The binder covered a patch of β-strands and adjoining loops on an S1 motif domain-containing protein from Lachnospiraceae. Tyrosines and valines lay exposed on the strands, beside a loop rich in charged side chains.

Target sequence: MLVRILNVRRESLEGMGVNADVKSVTQDTQHENLKKCRVQSKYAGKVTDVYNGVVYIRLSNGANAVAYACYDYRTPGEKDDVSFAVTKIDEERGVAVGIITRIIRQNL

Starting antibody Fv, heavy and light chains: VH: QVQLQQPGAELVKPGASVKLSCKASGYPFIYSAMHWVKQRPGRGLEWIGRIYPNTRKTAYNEKFKSKATLTVDKPSSTAYMALSSLTSADSAVYYCARLADELYPDDNYWGQGTTLTVSS VL: QAVVTQESALTTSPGETVTLTCRSSTGAVTDGYNPNWVQEKPDHLFTGLIGGTNNRVPGVPARFSGSLIGDKAALTITGGQTEDEAIYFCALGYGKHWVFGGGTKLTVL

This is the structural model for those sequences.
């Protein structure tokens, strides 16, 4: 019988010191989720950060994305729900690159 | 507000190894490449390589791929360059830098440099 | 390997406009090369000026501008000042790797 290790530390994850069950949720699935993204496809996502005109998004499929443009007349902000179109898969950075096609909801 | 902090100097003996650090702040560290550059007195700049912190994927100048190893520590937002089998030719100022690319078109920021002296 | 070529030295005067150039041995320089310009002042003080051909780094004086002129990347200093006396490097991206030019020493007299 294999004993599950419950005290594995996640030293590669920022700000976390939790047991193995939390680890299974926060496992490094970013590479696997990025494989779900296809160029020219659209995905729902939530804005996680905005820096110097670049918008950071967590897609509903779990992949991380970066938007270099926004076609909505409004300015996207942190926590906004957006529709994101993939223009490129950047495997070196580990992100889908693209544009915000629409702000679905601004969560001020 | 972007800052790349490097130690000012390192003194090492020939044949040893050294690990140079670059502490980054003021920007989203994991998605921006960190570049390393060598400058010898009276000479130009040589690009050594770069690392993407999120994936740890690297690219190296062919000249340096057996000399330099690039790593990162994500929690501390710190990039490292290890230099091995040091000789007097490795005495130089080493910079970490962000260089602009198609995703980050105005990213061009430099550390103050670490002066490495390899002396017996 | 690609060679990036810059003028070795240029002289200008306060108030004058000067243009520095950056040429690639592989052909015409385009936005795809992501030209970067950096200034070096005494004691190894490096200041990024321009990224992505023409994008001024926040805080860099407006007299610095980047462009493509003919087959080359260019840095133009409009109304140069005595403190602009420095060495200017360009860097060009070639896929995953980068090459710096030899640098241009700008003298302001």
């Amino acid at each position: 019988m294999l004993v599950r290790i419950l005290n594995v530390r996640r030293e590669s994850l920022e700000g976390m010191g939790v047991n193995a069950d939390v680890k299974s949720v926060t496992q490094d699935t970013q590479h696997e989720n990025l494989k779900k993204c296809r160029v020219q496809s659209k995905y729902a996502g939530k804005v996680t950060d905005v820096y110097n005109g670049v918008v950071y998004i967590r897609l509903s499929n779990g992949a991380n994305a970066v938007a270099y443009a926004c076609y909505d007349y409004r300015t996207p902000g942190e926590k906004d729900d957006v529709s994101f179109a993939v223009t490129k898969i950047d495997e070196e950075r580990g992100v889908a690159v693209g544009i915000i096609t629409r702000i679905i909801r601004q969560n001020l | 507000q972007v800052q790349l902090q490097q130690p000012g100097a390192e003194l090492v003996k020939p044949g040893a190894s050294v690990k140079l650090s670059c502490k980054a702040s003021g920007y989203p560290f994991i998605y921006s490449a960190m570049h390393w550059v060598k400058q010898r007195p009276g000479r130009g700049l040589e690009w050594i390589g770069r690392i993407y912190p999120n994936t740890r994927k690297t690219a190296y100048n062919e000249k340096f791929k057996s000399k330099a190893t690039l790593t990162v520590d994500k929690p501390s937002s710190t990039a490292y360059m290890a230099l091995s089998s040091l000789t007097s030719a490795d005495s130089a100022v080493y910079y970490c830098a962000r260089l602009a690319d198609e995703l980050y078109p105005d990213d061009n920021y430099w550390g103050q440099g670490t002066t490495l002296t390899v002396s017996s | 390997q690609a060679v990036v070529t810059q003028e070795s030295a240029l002289t200008t005067s306060p108030g004058e406009t000067v243009t520095l150039t950056c040429r690639s041995s592989t052909g015409a320089v385009t936005d795809g090369y992501n030209p970067n310009w950096v200034q070096e002042k005494p004691d190894h003080l490096f200041t990024g000026l321009i990224g992505g051909t023409n994008n001024r780094v926040p805080g860099v004086p407006a007299r610095f501008s980047g462009s493509l002129i003919g087959d080359k990347a260019a840095l133009t200093i409009t109304g140069g000042q005595t403190e602009d006396e420095a060495i200017y490097f360009c860097a060009l991206g070639y896929g995953k790797h980068w090459v710096f030019g030899g640098g241009t020493k700008l003298t302001v007299l």

Residues are numbered sequentially along each chain. Nothing was measured, and every structure and outcome here is a computed prediction. Each variant was compared with the parent sequence, the best design up to that point.

## Variant 1

Heavy Y27R, P28L and K57Y were combined. Tyr27 had rested against target Tyr51, Pro28 against target Tyr51 and Tyr56, and Lys57 against target Glu92. With these substitutions, the binder was predicted to bind about equally well, and the parent sequence was kept. In a shifted pose, Arg27 retained the Tyr51 contact and formed a salt bridge with target Asp49, Tyr57 still met Glu92, and Leu28 had no stable contact. The gain and loss may have cancelled.

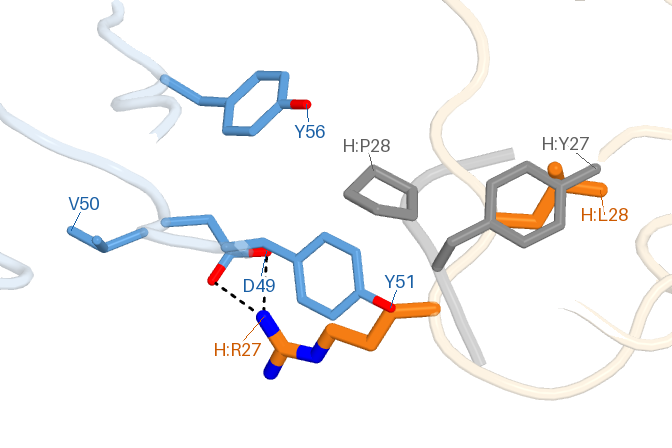
Heavy Y27R and P28L, old side chains in gray and new in orange, near target Asp49, Tyr51 and Tyr56 in blue. Throughout, dashed lines are the polar contacts of just the one model drawn; the text follows the consensus of the predictions, so the two can differ.

## Variant 2

Heavy Y52D replaced a ring lying against target Glu92 and Arg93, and light K96R replaced a lysine salt-bridged to Glu92. This sequence bound more loosely in the prediction. Light Arg96 kept the bridge, but the pose moved, and heavy Asp52 lost the Arg93 contact and sat close to Glu92. Repulsion between the carboxylates probably contributed.

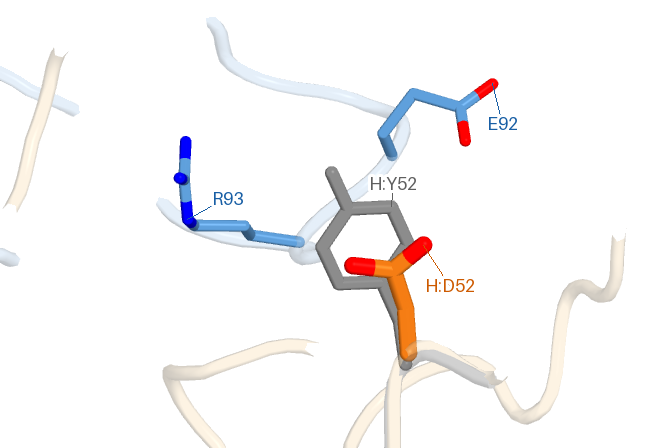
Heavy Y52D near target Glu92 and Arg93, with the parent superimposed on the new pose.

## Variant 3

Heavy Y52N removed the same ring, while heavy D101T removed an aspartate salt-bridged to target Arg93. Once both were made, predicted binding was far looser. The binder could not be placed reliably, leaving its contacts unknown. Both old residues had engaged Arg93, so its hold on that loop may have failed.

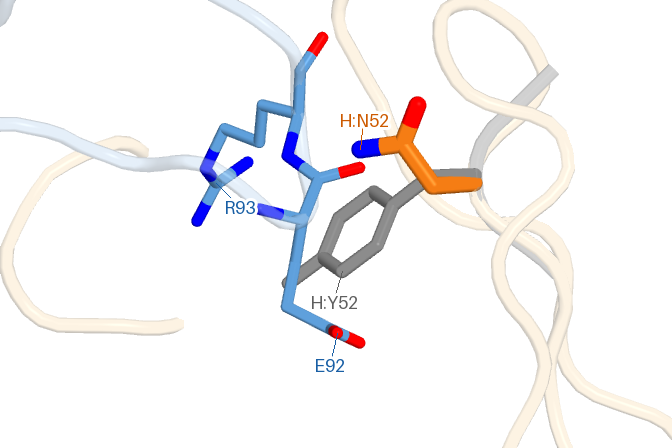
Heavy Y52N near target Glu92 and Arg93, with the variant superimposed on the parent's pose.

## Variant 4

Heavy P28I replaced the proline beside the target tyrosines. Heavy T55S altered a threonine that hydrogen-bonded to the backbone of target Glu92 and leaned on Glu92 and Arg93. Computed binding was greatly impaired. The model settled on no dependable arrangement, so contacts could not explain the result.

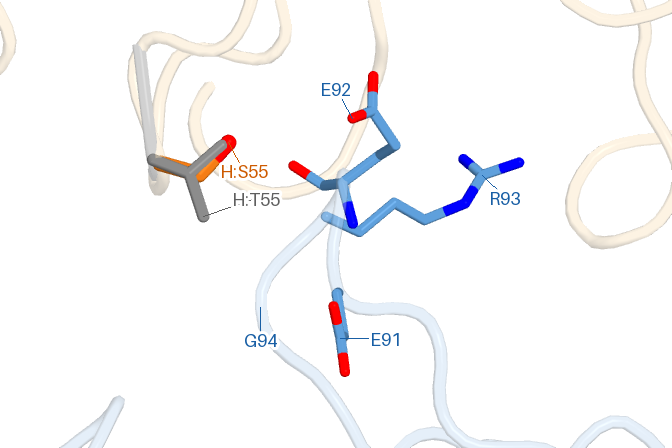
Heavy T55S near target Glu91 to Gly94, with the variant superimposed on the parent's pose.

## Variant 5

Heavy G26F changed a glycine that grazed target Tyr51, and heavy D106R an aspartate hydrogen-bonded to target Asn52. There was reason to expect stronger binding, and this variant became the parent sequence. Phe26 remained peripheral and Arg106 had no stable partner. Elsewhere, heavy Leu103 gained contact with target Val97, while heavy Glu102 approached the like-charged target Asp90. The added hydrophobic packing may have helped, but neither substituted residue's contacts explained the gain.

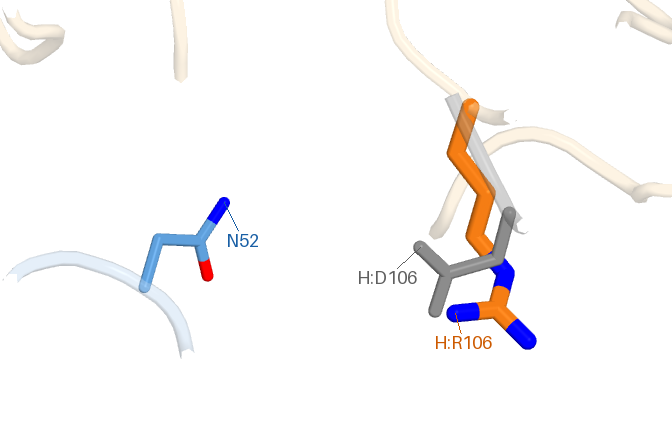
Heavy D106R near target Asn52.

## Variant 6

Heavy K57R changed the lysine beside target Glu92. Heavy Y104G removed a tyrosine that lay against target Val54 and hydrogen-bonded to target Tyr56. Swapped into the parent sequence, the pair boosted predicted binding and was carried forward. Arg57 added a salt bridge to Glu92, while Gly104 made only marginal contact. As the pose shifted, heavy Pro28 reached target Asp49, heavy Tyr31 packed against target Asn64, and heavy Tyr52 hydrogen-bonded to target Arg93. Tyr31 lost its backbone hydrogen bond with Arg93, and heavy Glu102 its bridge to target Lys88. The new bridge, or a better fit without the bulky ring, may have outweighed these losses.

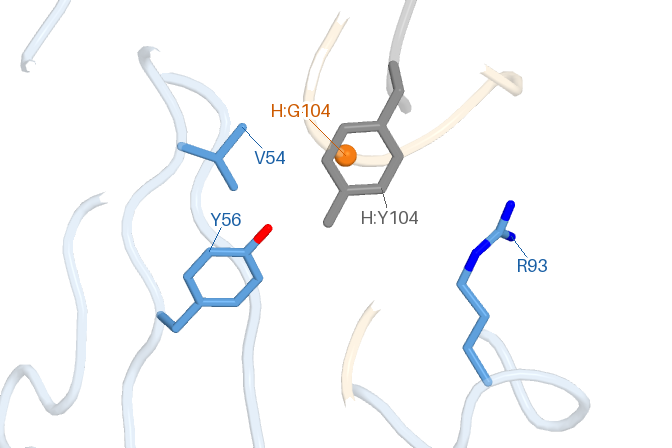
Heavy Y104G near target Val54, Tyr56 and Arg93.

## Variant 7

Heavy F26G and R57K restored starting residues, alongside heavy Y52F. Phe26 had skimmed target Tyr51, Arg57 had bridged to target Glu92, and Tyr52 had contacted Glu92 and hydrogen-bonded to target Arg93. With these changes the binder was modelled as binding more tightly, and it became the parent sequence. In an adjusted pose, Gly26 stayed peripheral, Lys57 touched Glu92 without a bridge, and Phe52 lay against both Glu92 and Arg93. The lost polar contacts were apparently dispensable, although the source of the gain was unclear.

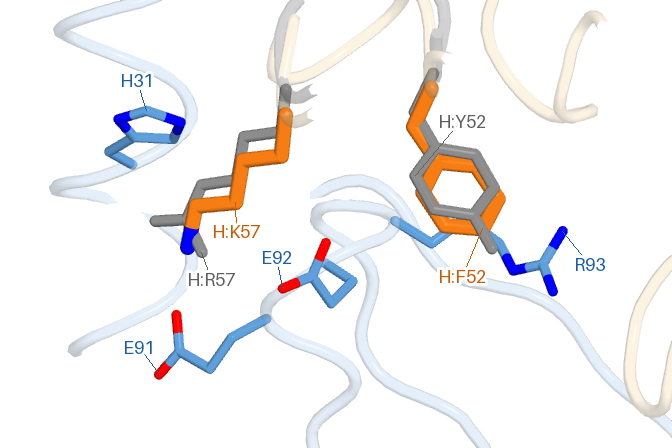
Heavy R57K and Y52F near target Glu91, Glu92 and Arg93.

## Variant 8

Heavy D101L and D107H replaced aspartates, the first bridged to target Arg93 and the second hydrogen-bonded to target Tyr51 and Asn52. Predicted binding was far looser, and the binder's placement was uncertain. Leucine cannot pair with arginine's charge, and the result echoed variant 3. This suggested that Asp101 was an anchor, though it was never changed alone.

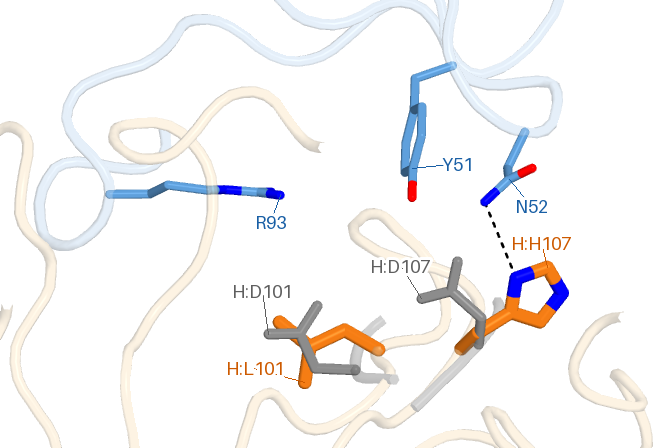
Heavy D107H and D101L near target Tyr51, Asn52 and Arg93.

## Variant 9

Heavy Y27D replaced a ring resting on target Tyr51, and heavy Y109F one that only brushed it. Once these were introduced, the binder was expected to bind much more loosely. Both positions kept those contacts, but in the shifted pose heavy Pro28 lost target Asp49 and heavy Pro105 lost target Val54. Since arginine at heavy position 27 had reached Asp49 in variant 1, an aspartate there may have been repelled.

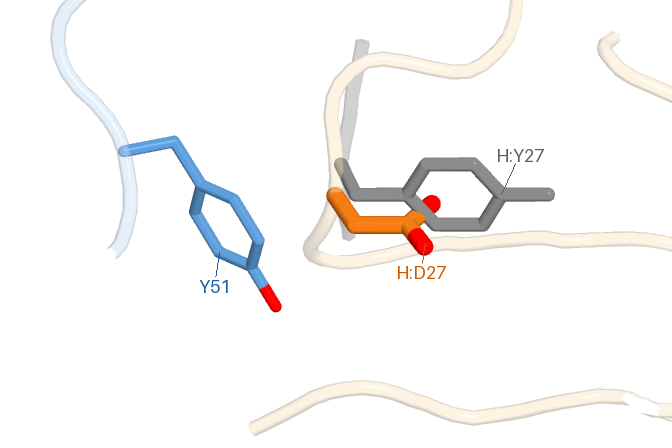
Heavy Y27D near target Tyr51.

## Variant 10

Heavy R106I changed an arginine scarcely in contact with target Asn52, and light K96R the lysine bridged to target Glu92. Modelled binding was severely impaired. Heavy Ile106 packed against Asn52 and light Arg96 kept the bridge, but heavy Pro105 came away from target Tyr51 and Val54 as the pose moved. That loss probably cost more than the new contact supplied.

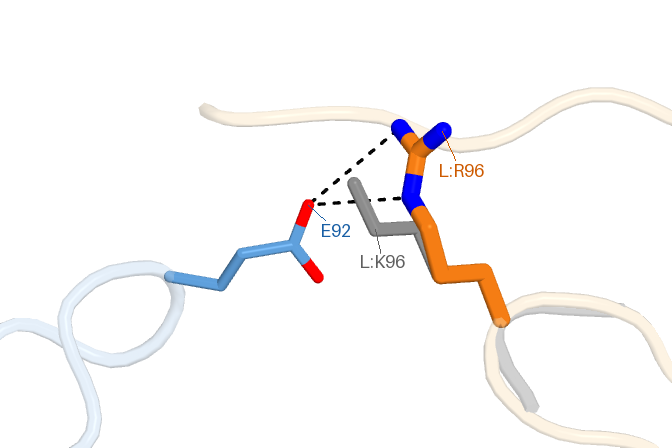
Light K96R near target Glu92, with the parent superimposed on the new pose.

## Variant 11

Heavy P28N replaced a proline touching target Asp49, Tyr51 and Tyr56. Heavy N54G removed an amide hydrogen-bonded to the backbone of target Arg93 and Gly94. Binding was expected to be much weaker. In the altered pose, Asn28 retained only Tyr56, Gly54 merely grazed target Gln27, and heavy Thr55 lost Arg93. Loosening on both the strands and the loop was the likely cause.

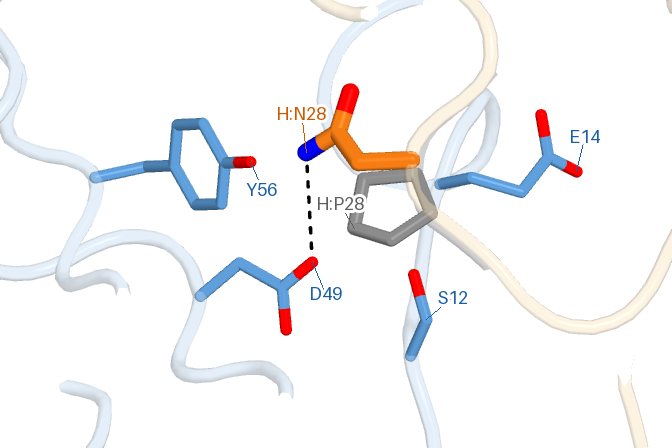
Heavy P28N near target Asp49 and Tyr56, with the parent superimposed on the new pose.

## Variant 12

Heavy F52N replaced the ring against target Glu92 and Arg93, and heavy G104E a glycine just within reach of target Val54 and Arg93. Placed in the parent sequence, they sharply impaired predicted binding. Asn52 kept both neighbours, and Glu104 bridged to Arg93 and hydrogen-bonded to target Tyr56. The binder shifted and gained contacts with target Asn52, but heavy Pro105 lost target Tyr51 and Val54, and heavy Asp107 its bond to Tyr51. The new polar contacts apparently did not compensate.

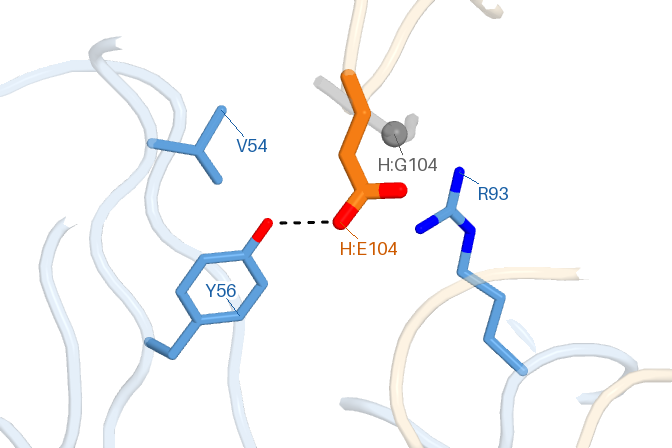
Heavy G104E near target Val54, Tyr56 and Arg93, with the parent superimposed on the new pose.

## Variant 13

Heavy T55A removed the hydroxyl bonded to the backbone of target Glu92, and heavy G104A added a methyl group near target Val54 and Arg93. With both in place, the binder was predicted to bind far worse. Neither alanine made firm contact. Heavy Asn54 lost its bond to the Arg93 backbone, and heavy Pro105 again lost target Tyr51 and Val54. Thr55 may have steadied its neighbour, while glycine may have let Pro105 seat closely.

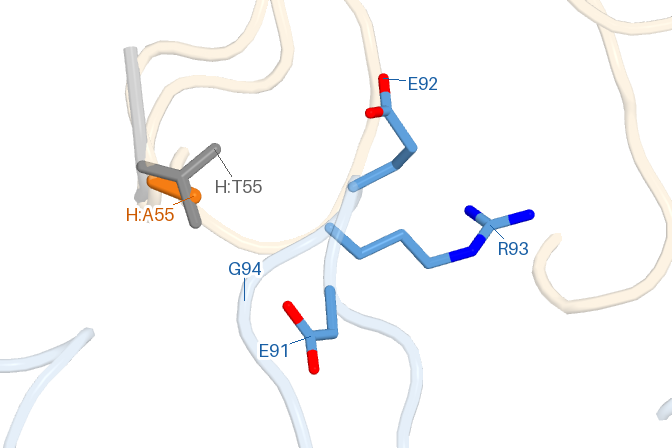
Heavy T55A near target Glu91 to Gly94, with the parent superimposed on the new pose.

## Variant 14

Heavy F52I and N54R replaced the ring against target Glu92 and Arg93 and the amide bonded to that loop's backbone. The resulting sequence had far looser computed binding. Ile52 kept its contacts in a shifted pose. Arg54 still bonded to target Gly94 and reached target Gln30 and Asn64, but lost the Arg93 bond. Heavy Tyr31 no longer packed against Asn64, perhaps crowded out by the long arginine.

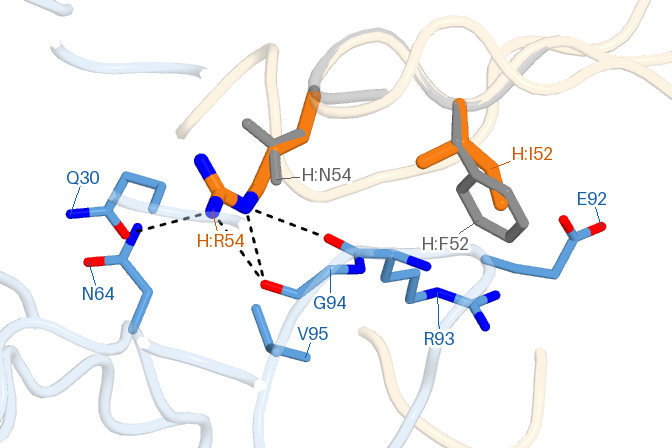
Heavy N54R and F52I near target Gln30, Asn64, Arg93 and Gly94, with the parent superimposed on the new pose.

## Variant 15

Heavy I30F, S32F and F52S were combined. Ile30 had brushed target Asn64, Ser32 had lacked a stable partner, and Phe52 had covered target Glu92 and Arg93. After these substitutions, modelled binding was much looser. Phe30 met target Gln30 and Asn64, Phe32 met target Tyr51, and Ser52 hydrogen-bonded to Glu92, while heavy Tyr31 lost its hydrogen bond to Asn64. The added rings seemingly could not offset losing that bond and the Phe52 packing.

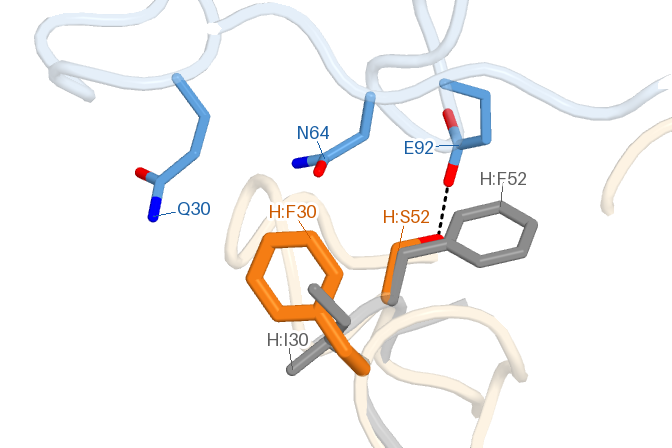
Heavy I30F and F52S near target Gln30, Asn64 and Glu92, with the parent superimposed on the new pose.

## Variant 16

Heavy G26Y and R98W changed residues on the fringe of target Tyr51. Predicted binding was greatly impaired. Tyr26 stayed marginal and Trp98 made no stable contact, while heavy Pro105 exchanged target Val54 for target Tyr56. These small changes did not explain the size of the effect, though tryptophan may have disturbed the base of CDR-H3.

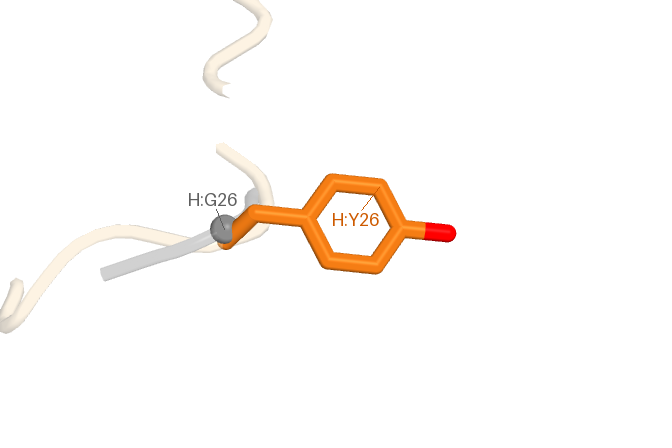
Heavy G26Y, with the parent superimposed on the new pose and no target residue close enough to draw.

## The resulting design

Variant 7 was the best design, with far better predicted binding than the start. Its net substitutions were heavy Y52F, Y104G and D106R.

Final sequence: VH: QVQLQQPGAELVKPGASVKLSCKASGYPFIYSAMHWVKQRPGRGLEWIGRIFPNTRKTAYNEKFKSKATLTVDKPSSTAYMALSSLTSADSAVYYCARLADELGPRDNYWGQGTTLTVSS VL: QAVVTQESALTTSPGETVTLTCRSSTGAVTDGYNPNWVQEKPDHLFTGLIGGTNNRVPGVPARFSGSLIGDKAALTITGGQTEDEAIYFCALGYGKHWVFGGGTKLTVL

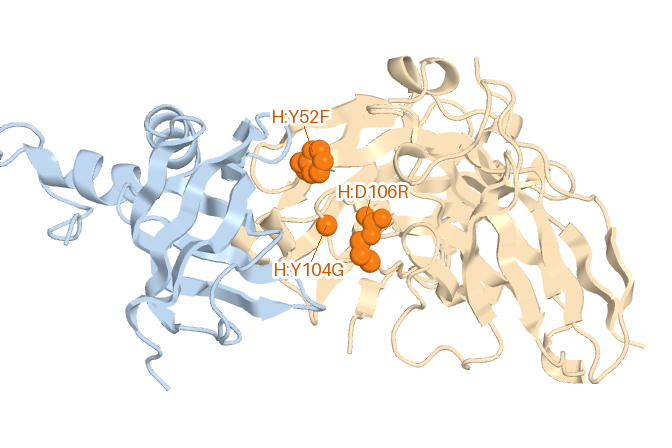
The final complex, with the target in pale blue, the binder in pale orange and side chains differing from the start as orange spheres.

At the target's charged loop, the predictions favored complementary charges: heavy Arg50 and light Lys96 for target Glu92, and heavy Asp101 for target Arg93. They also favored an aromatic ring at heavy position 52, hydrophobic packing from heavy Leu103, and the short polar side chains of heavy Asn54 and Thr55 to bond the loop's backbone.

Around target Tyr51 and Tyr56, they favored ring packing from heavy Tyr27, Pro28, Tyr31 and Pro105, with heavy Asp107 hydrogen-bonding to target Tyr51 and Asn52. Glycine at heavy position 104 and arginine at 106 accompanied the best fit despite little direct contact.

Because substitutions came in groups, individual preferences remained inferences. The predictions argued against acids at heavy positions 27 and 52, nonaromatic residues at 52, losing Asp101 or the backbone hydrogen bonds, and adding contacts at the expense of heavy Pro105's seat on target Tyr51 and Val54.